The starting design was a nanobody of 120 residues, modelled against a DHHA1 domain-containing protein from Eubacteriales. All structures and binding effects described here were computed, and none was measured.

Target sequence: MALLAVKFNDKINLVFACSKNLKDINMGVLLKDAINLIDGKGGGSKVLAQGGGKNNGNLEATLDYAFMKIEKTL

Starting nanobody, numbered sequentially along the chain: QVQLQESGGGLVQAGGSLRLSCAASGRTSSITTMAWFRQTPGKEREFVAAIFRSNGLTLYADSVKGRLTISRGNAKNTVSLQMNVLKPDDTAVYYCAALTRRGSRYEFYWGQGTQVTVSS

Modelled complex:
Amino acid sequence: MALLAVKFNDKINLVFACSKNLKDINMGVLLKDAINLIDGKGGGSKVLAQGGGKNNGNLEATLDYAFMKIEKTL
Amino acid sequence: QVQLQESGGGLVQAGGSLRLSCAASGRTSSITTMAWFRQTPGKEREFVAAIFRSNGLTLYADSVKGRLTISRGNAKNTVSLQMNVLKPDDTAVYYCAALTRRGSRYEFYWGQGTQVTVSS
């Protein structure tokens, strides 16, 4: 499982990916929830999602939030 | 290892207030986030609130916005959850949680939980 972010100038790009068979985890849903913290847009499939938003200082908080949501499910 | 100890739970009338506290001990320098979750019998734990070390951002579940407030406590590695205008639907076991990060390794720790009961 990978929750990745790249900071570039005034933008943050997210890539969320997992193996199929992770129970009740949907990377598209997870990313759509998390990307709101960077005022962004994105989406994808159950196993792969990506999107982008503002470099507003919330990168680490966004990743931490995504991990918290996964821990609740797992 | 991180250990978490909740306190402040109890019985309160609807419309009342309660303040929960959570103190972290152990390898607390790795903590990046402290949070509150809650659970009612037969349901999964639900996110309530978090406070992030990186920038002090706070985040709330929609169901508690405007009524519950997470903040840092006076003691180091302590967080509080101020609970106002409590409703019977807020009745649950409230768990403190901590997310740690060491390099690329993330670990998640839970407290024992504290019962909050809101009577009508």

The binder lay along the target helix that includes Glu60 to Lys72. From CDR1, Thr32 and Thr33 hydrogen-bonded to the target's Asp64. In CDR2, Phe52 covered the target's Ala61, Asp64, Tyr65 and Met68, Leu59 met its Leu37 and Tyr65, and Asn55 hydrogen-bonded to its loop residues Gly57 and Asn58. CDR3 set Leu99, Tyr106 and Phe108 against the helix and paired Arg101 with the target's Glu60, while framework Glu44 formed a salt bridge with the target's Lys72. Each candidate carried one or more swaps in the binder and was compared with the baseline, the best design up to that point.

The first candidate combined F52L, L59M and L99Y, and its predicted affinity was lower than the baseline's. The swaps replaced both CDR2 side chains on the target's Tyr65 and enlarged the CDR3 residue beside its Asp64. The variant could not be placed reliably, and no single swap could be blamed.

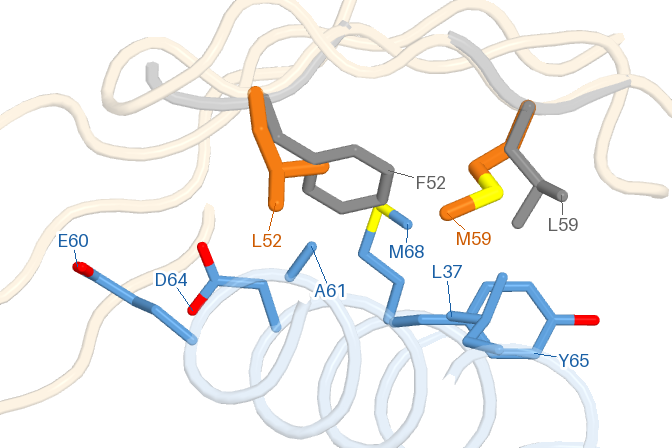
L59M and F52L, laid onto the earlier pose near the target's Leu37, Tyr65 and Met68, with old side chains gray, new ones orange and target residues blue. The close-ups each come from a single predicted structure, whose polar contacts are dashed; the description keeps to bonds found in a majority of the models.

The N55T variant was expected to bind more weakly. Asn55 had hydrogen-bonded to the target's Asn58 and the backbone of Gly57. The shorter, branched threonine may have been unable to do likewise, although its position remained uncertain.

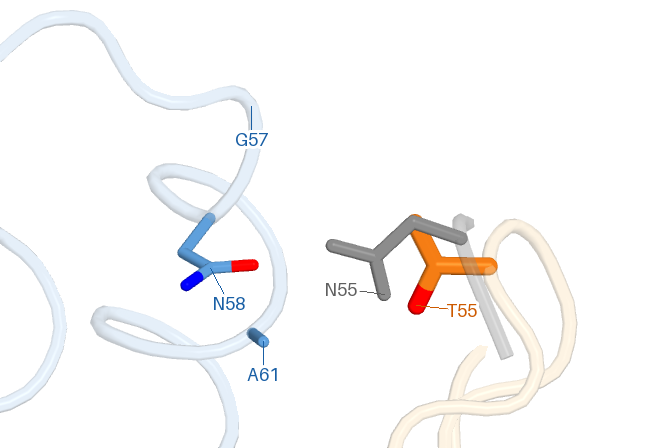
N55T beside the target's Gly57, Asn58 and Ala61.

With R53L, G56Y and L57P applied together, modelled binding went down. Of these CDR2 residues, only Leu57 had even grazed the target. No dependable binding geometry emerged, but removing a glycine and adding a proline could have distorted the loop.

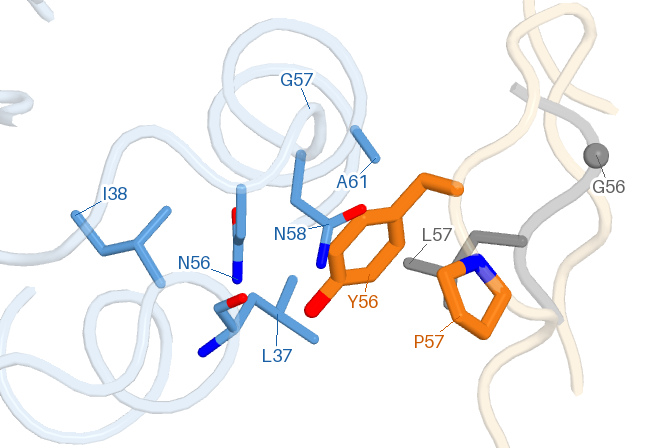
G56Y and L57P, laid onto the earlier pose near the target's Leu37, Gly57, Asn58 and Ala61.

A candidate bearing F52D, L57V and F108W was likely a looser binder, and its orientation was unresolved. It put a negative charge where Phe52 had covered the target's acidic Asp64, and a larger ring where Phe108 had met Met68 and Glu71. Either could have been costly.

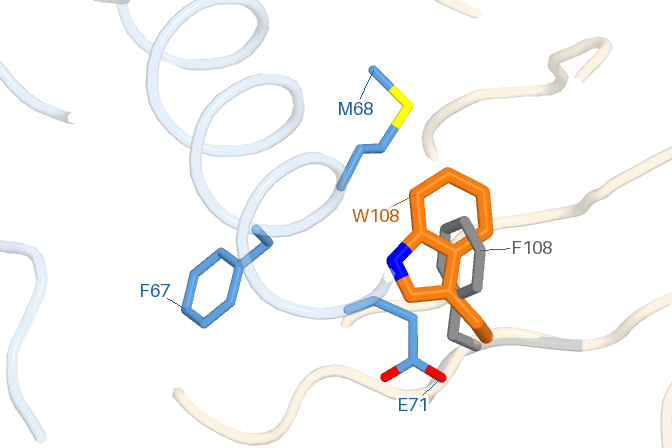
F108W, laid onto the earlier pose beside the target's Phe67, Met68 and Glu71.

Next, L99V, Y106H and E107S were examined together, and they enhanced predicted binding. Leu99 had rested on the target's Asp64, whereas Val99 met the hydrophobic Phe67 and Met68. His106 kept the tyrosine's contact with Phe67, which Ser107 brushed, and the binder's Thr33 gained packing on Asp64. Better nonpolar packing or one less negative charge near an acidic helix may have helped, but the effects were not separated. This candidate became the baseline.

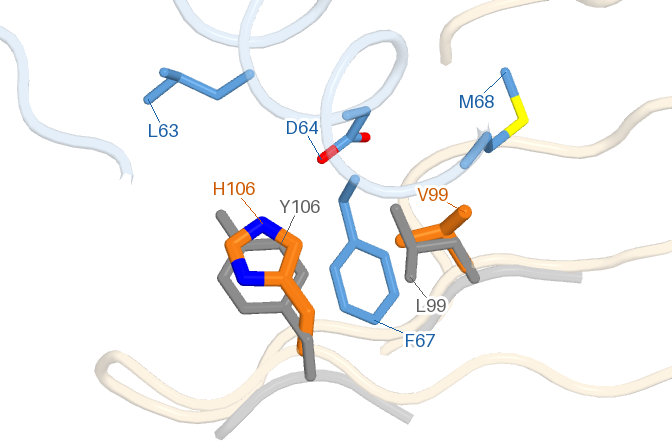
L99V and Y106H with the target's Leu63, Asp64, Phe67 and Met68.

F52L alone gave what was likely a far poorer binder, with no trustworthy placement. The phenyl ring had stretched from the target's Ala61 to Met68, and leucine probably offered too little flat surface to replace it.

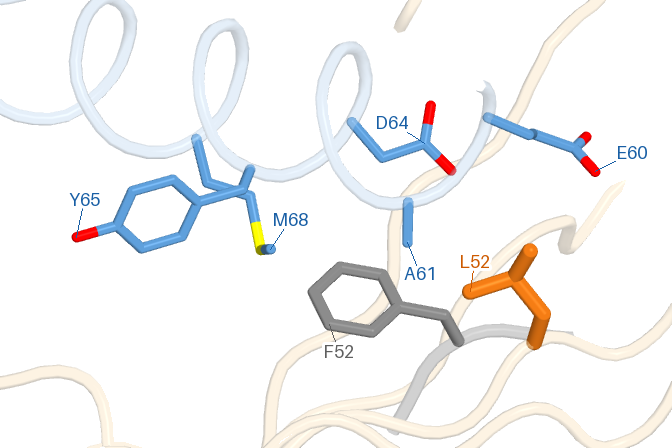
F52L near the target's Ala61, Asp64, Tyr65 and Met68.

L59F lowered the computed affinity. Leu59 had leaned on the target's Tyr65, and a rigid ring may have fitted there less well, though the model could not establish where this variant sat.

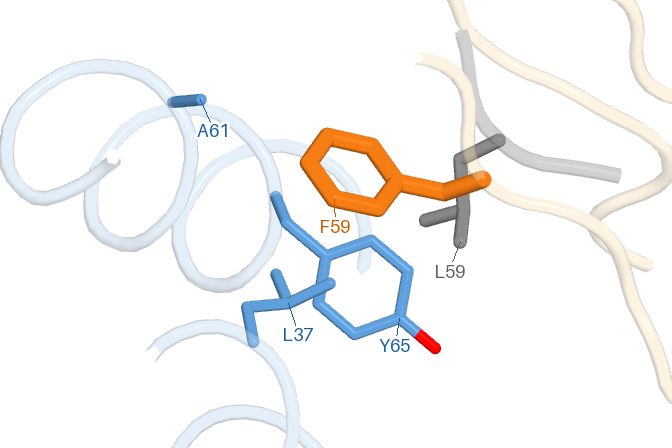
L59F near the target's Leu37, Ala61 and Tyr65.

The F108Y variant was predicted to bind much more weakly. Phe108 had lain against the target's Phe67, Met68 and Glu71. Burying an added hydroxyl there might be expensive, but without a settled structure this remained conjecture.

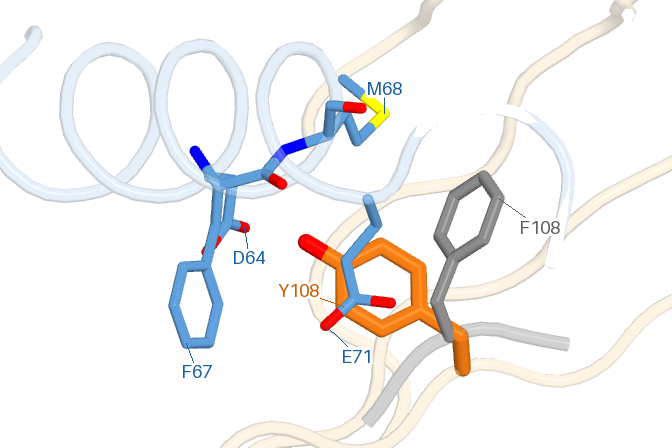
F108Y beside the target's Phe67, Met68 and Glu71.

When F108R was applied instead, modelled binding stayed about flat. Arginine gave up the ring's packing on the target's Phe67 and Met68, stayed against Glu71, and hydrogen-bonded to the backbone of Met68 and Glu71. The binder's Ala35 and Phe37 now met Met68 as Phe52 left it, and its Phe47 gained the target's Tyr65. Gains and losses apparently cancelled, and the swap was not kept.

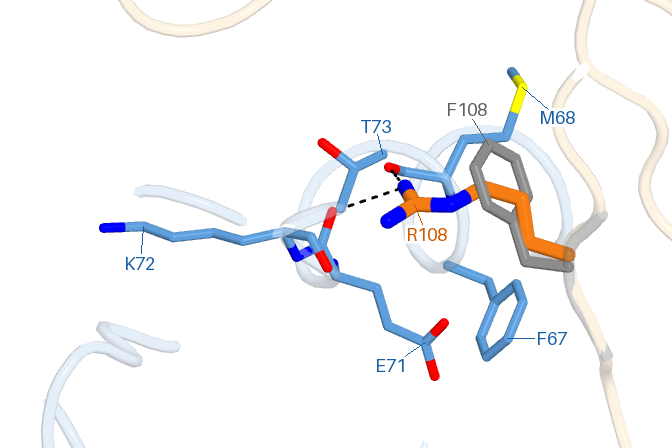
F108R with the target's Phe67, Met68, Glu71 and Lys72.

The F108L candidate was likely tighter than the baseline. Leucine kept the contacts with the target's Phe67 and Glu71 but released Met68, and the binder's Ala35, Phe37, Phe47 and Phe52 shifted their contacts as they had with arginine. Removing the ring seemed to let the binder settle closer, with leucine also preserving nonpolar packing on Phe67. The swap was carried forward.

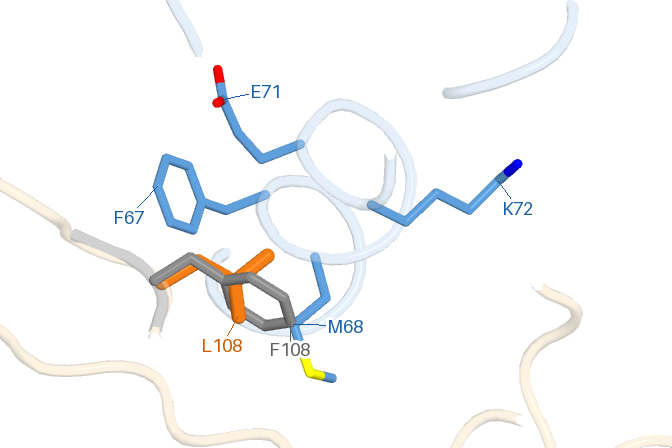
F108L with the target's Phe67, Met68, Glu71 and Lys72.

L59P sharply diminished predicted binding. Proline still touched the target's Tyr65 but no longer reached Leu37. The binder's Asn55 also lost its bond to the Gly57 backbone, suggesting a disturbance of CDR2 that a new contact between Phe47 and the target's Lys69 did not offset.

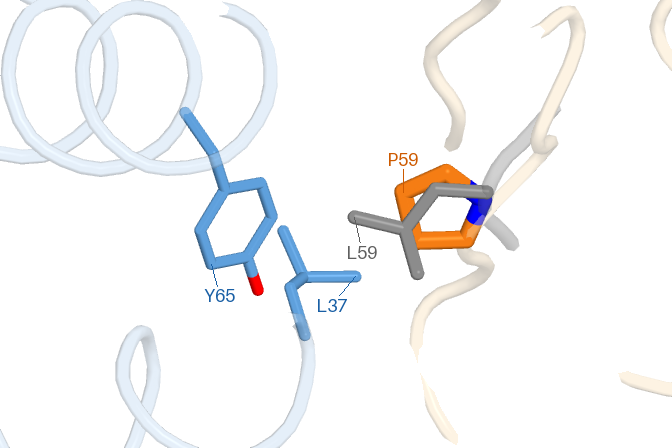
L59P beside the target's Leu37 and Tyr65.

L59F, tried on the updated baseline, was again likely a poorer binder. This time the ring was seen on the target's Leu37 and Tyr65, the same partners leucine had, so the contacts did not explain the loss.

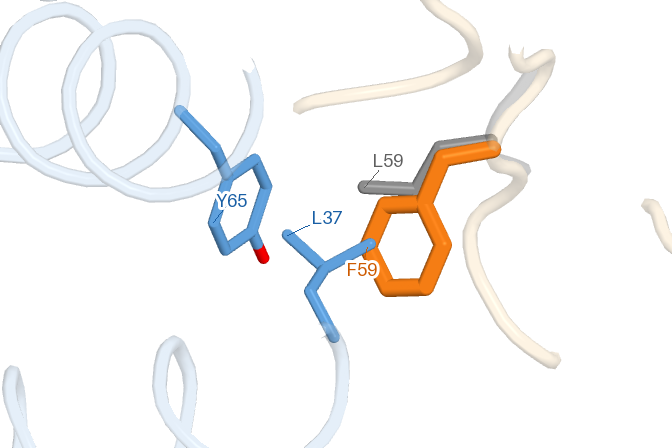
L59F beside the target's Leu37 and Tyr65.

R101Y left the computed affinity essentially unchanged and was not adopted. Arg101 had formed salt bridges with the target's Glu60 and Asp64, whereas tyrosine made no lasting contact. Those bridges evidently added little, perhaps because water competed for the charges.

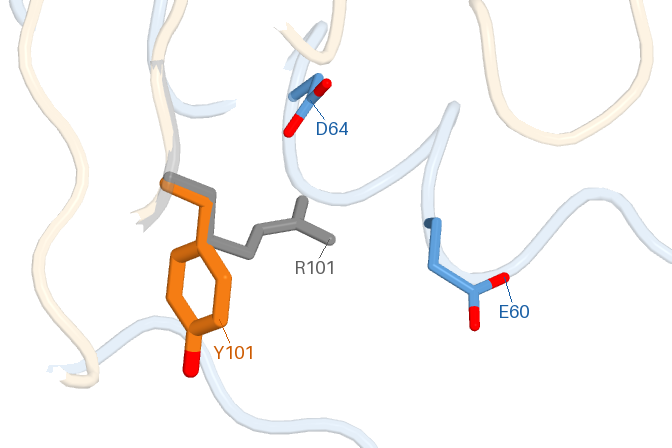
R101Y near the target's Glu60 and Asp64.

The F52Y variant was expected to bind less tightly. Tyrosine retained the target's Ala61 and Asp64 but lost Tyr65. The hydroxyl may have displaced the ring from a site better suited to a wholly nonpolar group.

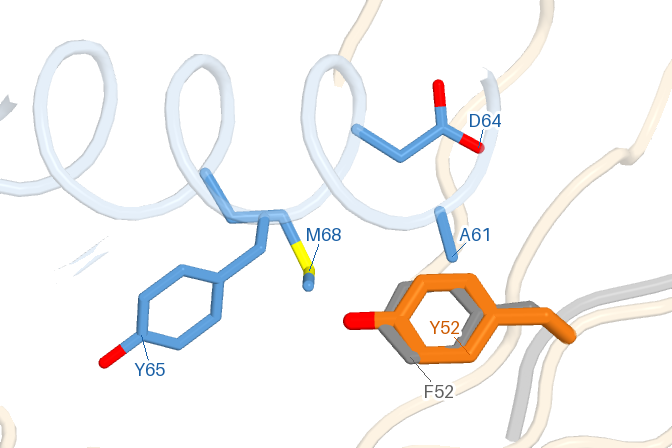
F52Y with the target's Ala61, Asp64, Tyr65 and Met68.

With N55Y, R101K and S107G together, predicted binding held roughly level. Tyr55 traded asparagine's hydrogen bonds for packing on the target's Gly57, Lys101 only skimmed Glu60, and Gly107 brushed Phe67 as serine had. The binder's Thr32 and Arg53 moved against Glu60, the latter forming a salt bridge, which may have compensated. The baseline stood.

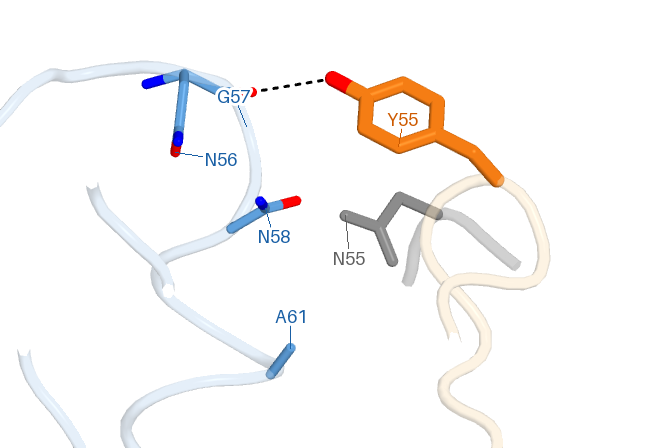
N55Y beside the target's Asn56, Gly57, Asn58 and Ala61.

The A50N candidate was likely a much looser binder. Ala50 in CDR2 had only just reached the target's Met68, and asparagine pressed against it. Meanwhile the binder's Phe52 lost Tyr65 and its Asn55 lost the bond to Gly57. A larger, polar group on a hydrophobic patch probably pushed CDR2 out of position.

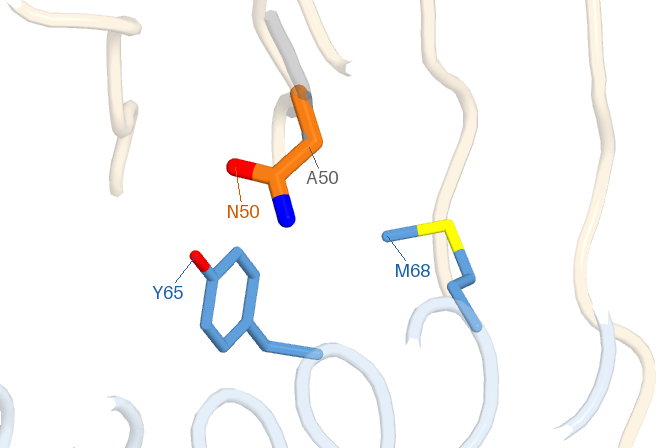
A50N near the target's Tyr65 and Met68.

F52L was examined again on this baseline, and it greatly reduced modelled binding. Leucine sat on the target's Glu60 and Ala61, abandoning Asp64 and Tyr65, and the binder's Asn55 lost its hydrogen bonds. New contacts from the binder's Ser54 to Glu60 and Leu57 to Asn58 suggested that the loop had slipped without the ring to anchor it.

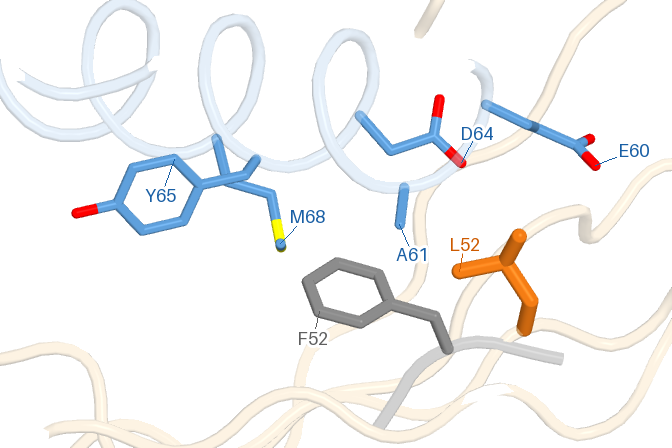
F52L with the target's Glu60, Ala61, Asp64 and Tyr65.

H106R gave what was likely a better binder. His106 had hydrogen-bonded to the target's Asp64 and rested on Phe67. Arginine kept Phe67, added Leu63 and formed salt bridges with Glu60 and Asp64, taking the latter from the binder's Arg101. Its long aliphatic stem and charged tip appeared to suit a spot where hydrophobic and acidic residues adjoin. The swap was kept.

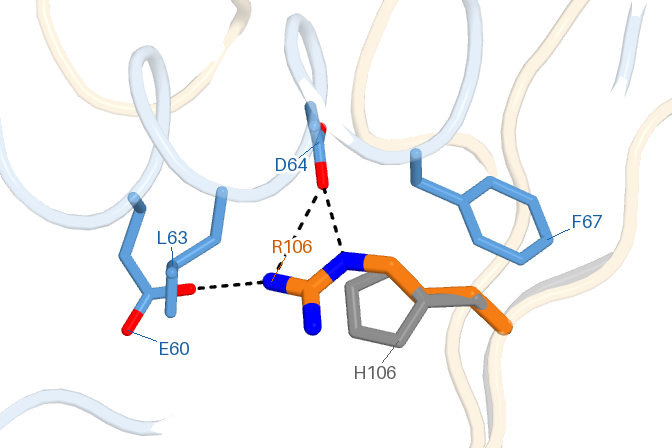
H106R with the target's Glu60, Leu63, Asp64 and Phe67.

This candidate was the best design overall. It differed from the start by L99V, Y106R, E107S and F108L, all in CDR3, and was predicted to bind far better, with a confidently modelled interface.

Final sequence: QVQLQESGGGLVQAGGSLRLSCAASGRTSSITTMAWFRQTPGKEREFVAAIFRSNGLTLYADSVKGRLTISRGNAKNTVSLQMNVLKPDDTAVYYCAAVTRRGSRRSLYWGQGTQVTVSS

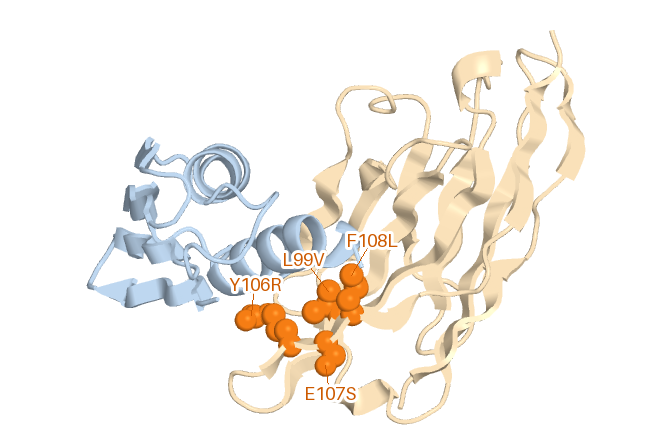
The final complex, with the target pale blue, the binder pale orange and side chains that differ from the start as orange spheres.

Against this target, the predictions favored a binder that covered the helix's nonpolar face and answered its acidic residues. In CDR2 they favored phenylalanine at position 52, over the target's Ala61, Asp64 and Tyr65, leucine at 59, against Leu37 and Tyr65, and a small alanine at 50. Asn55 held the target's loop, although tyrosine was tolerated alongside other swaps. In CDR3 they favored leucine at 108 and arginine at 106, where charge came with packing and seemed to matter more than at 101. Val99 and Ser107 were supported only as part of a group. The binder's Thr32 and Thr33 on Asp64, and its framework contacts with Tyr65, Met68 and Lys72, completed the interface but were never varied.

The predictions disfavored leucine or tyrosine at 52, proline or phenylalanine at 59, threonine at 55, asparagine at 50 and tyrosine at 108. The largest predicted losses came from disturbing the close fit around the target's Tyr65 and Met68.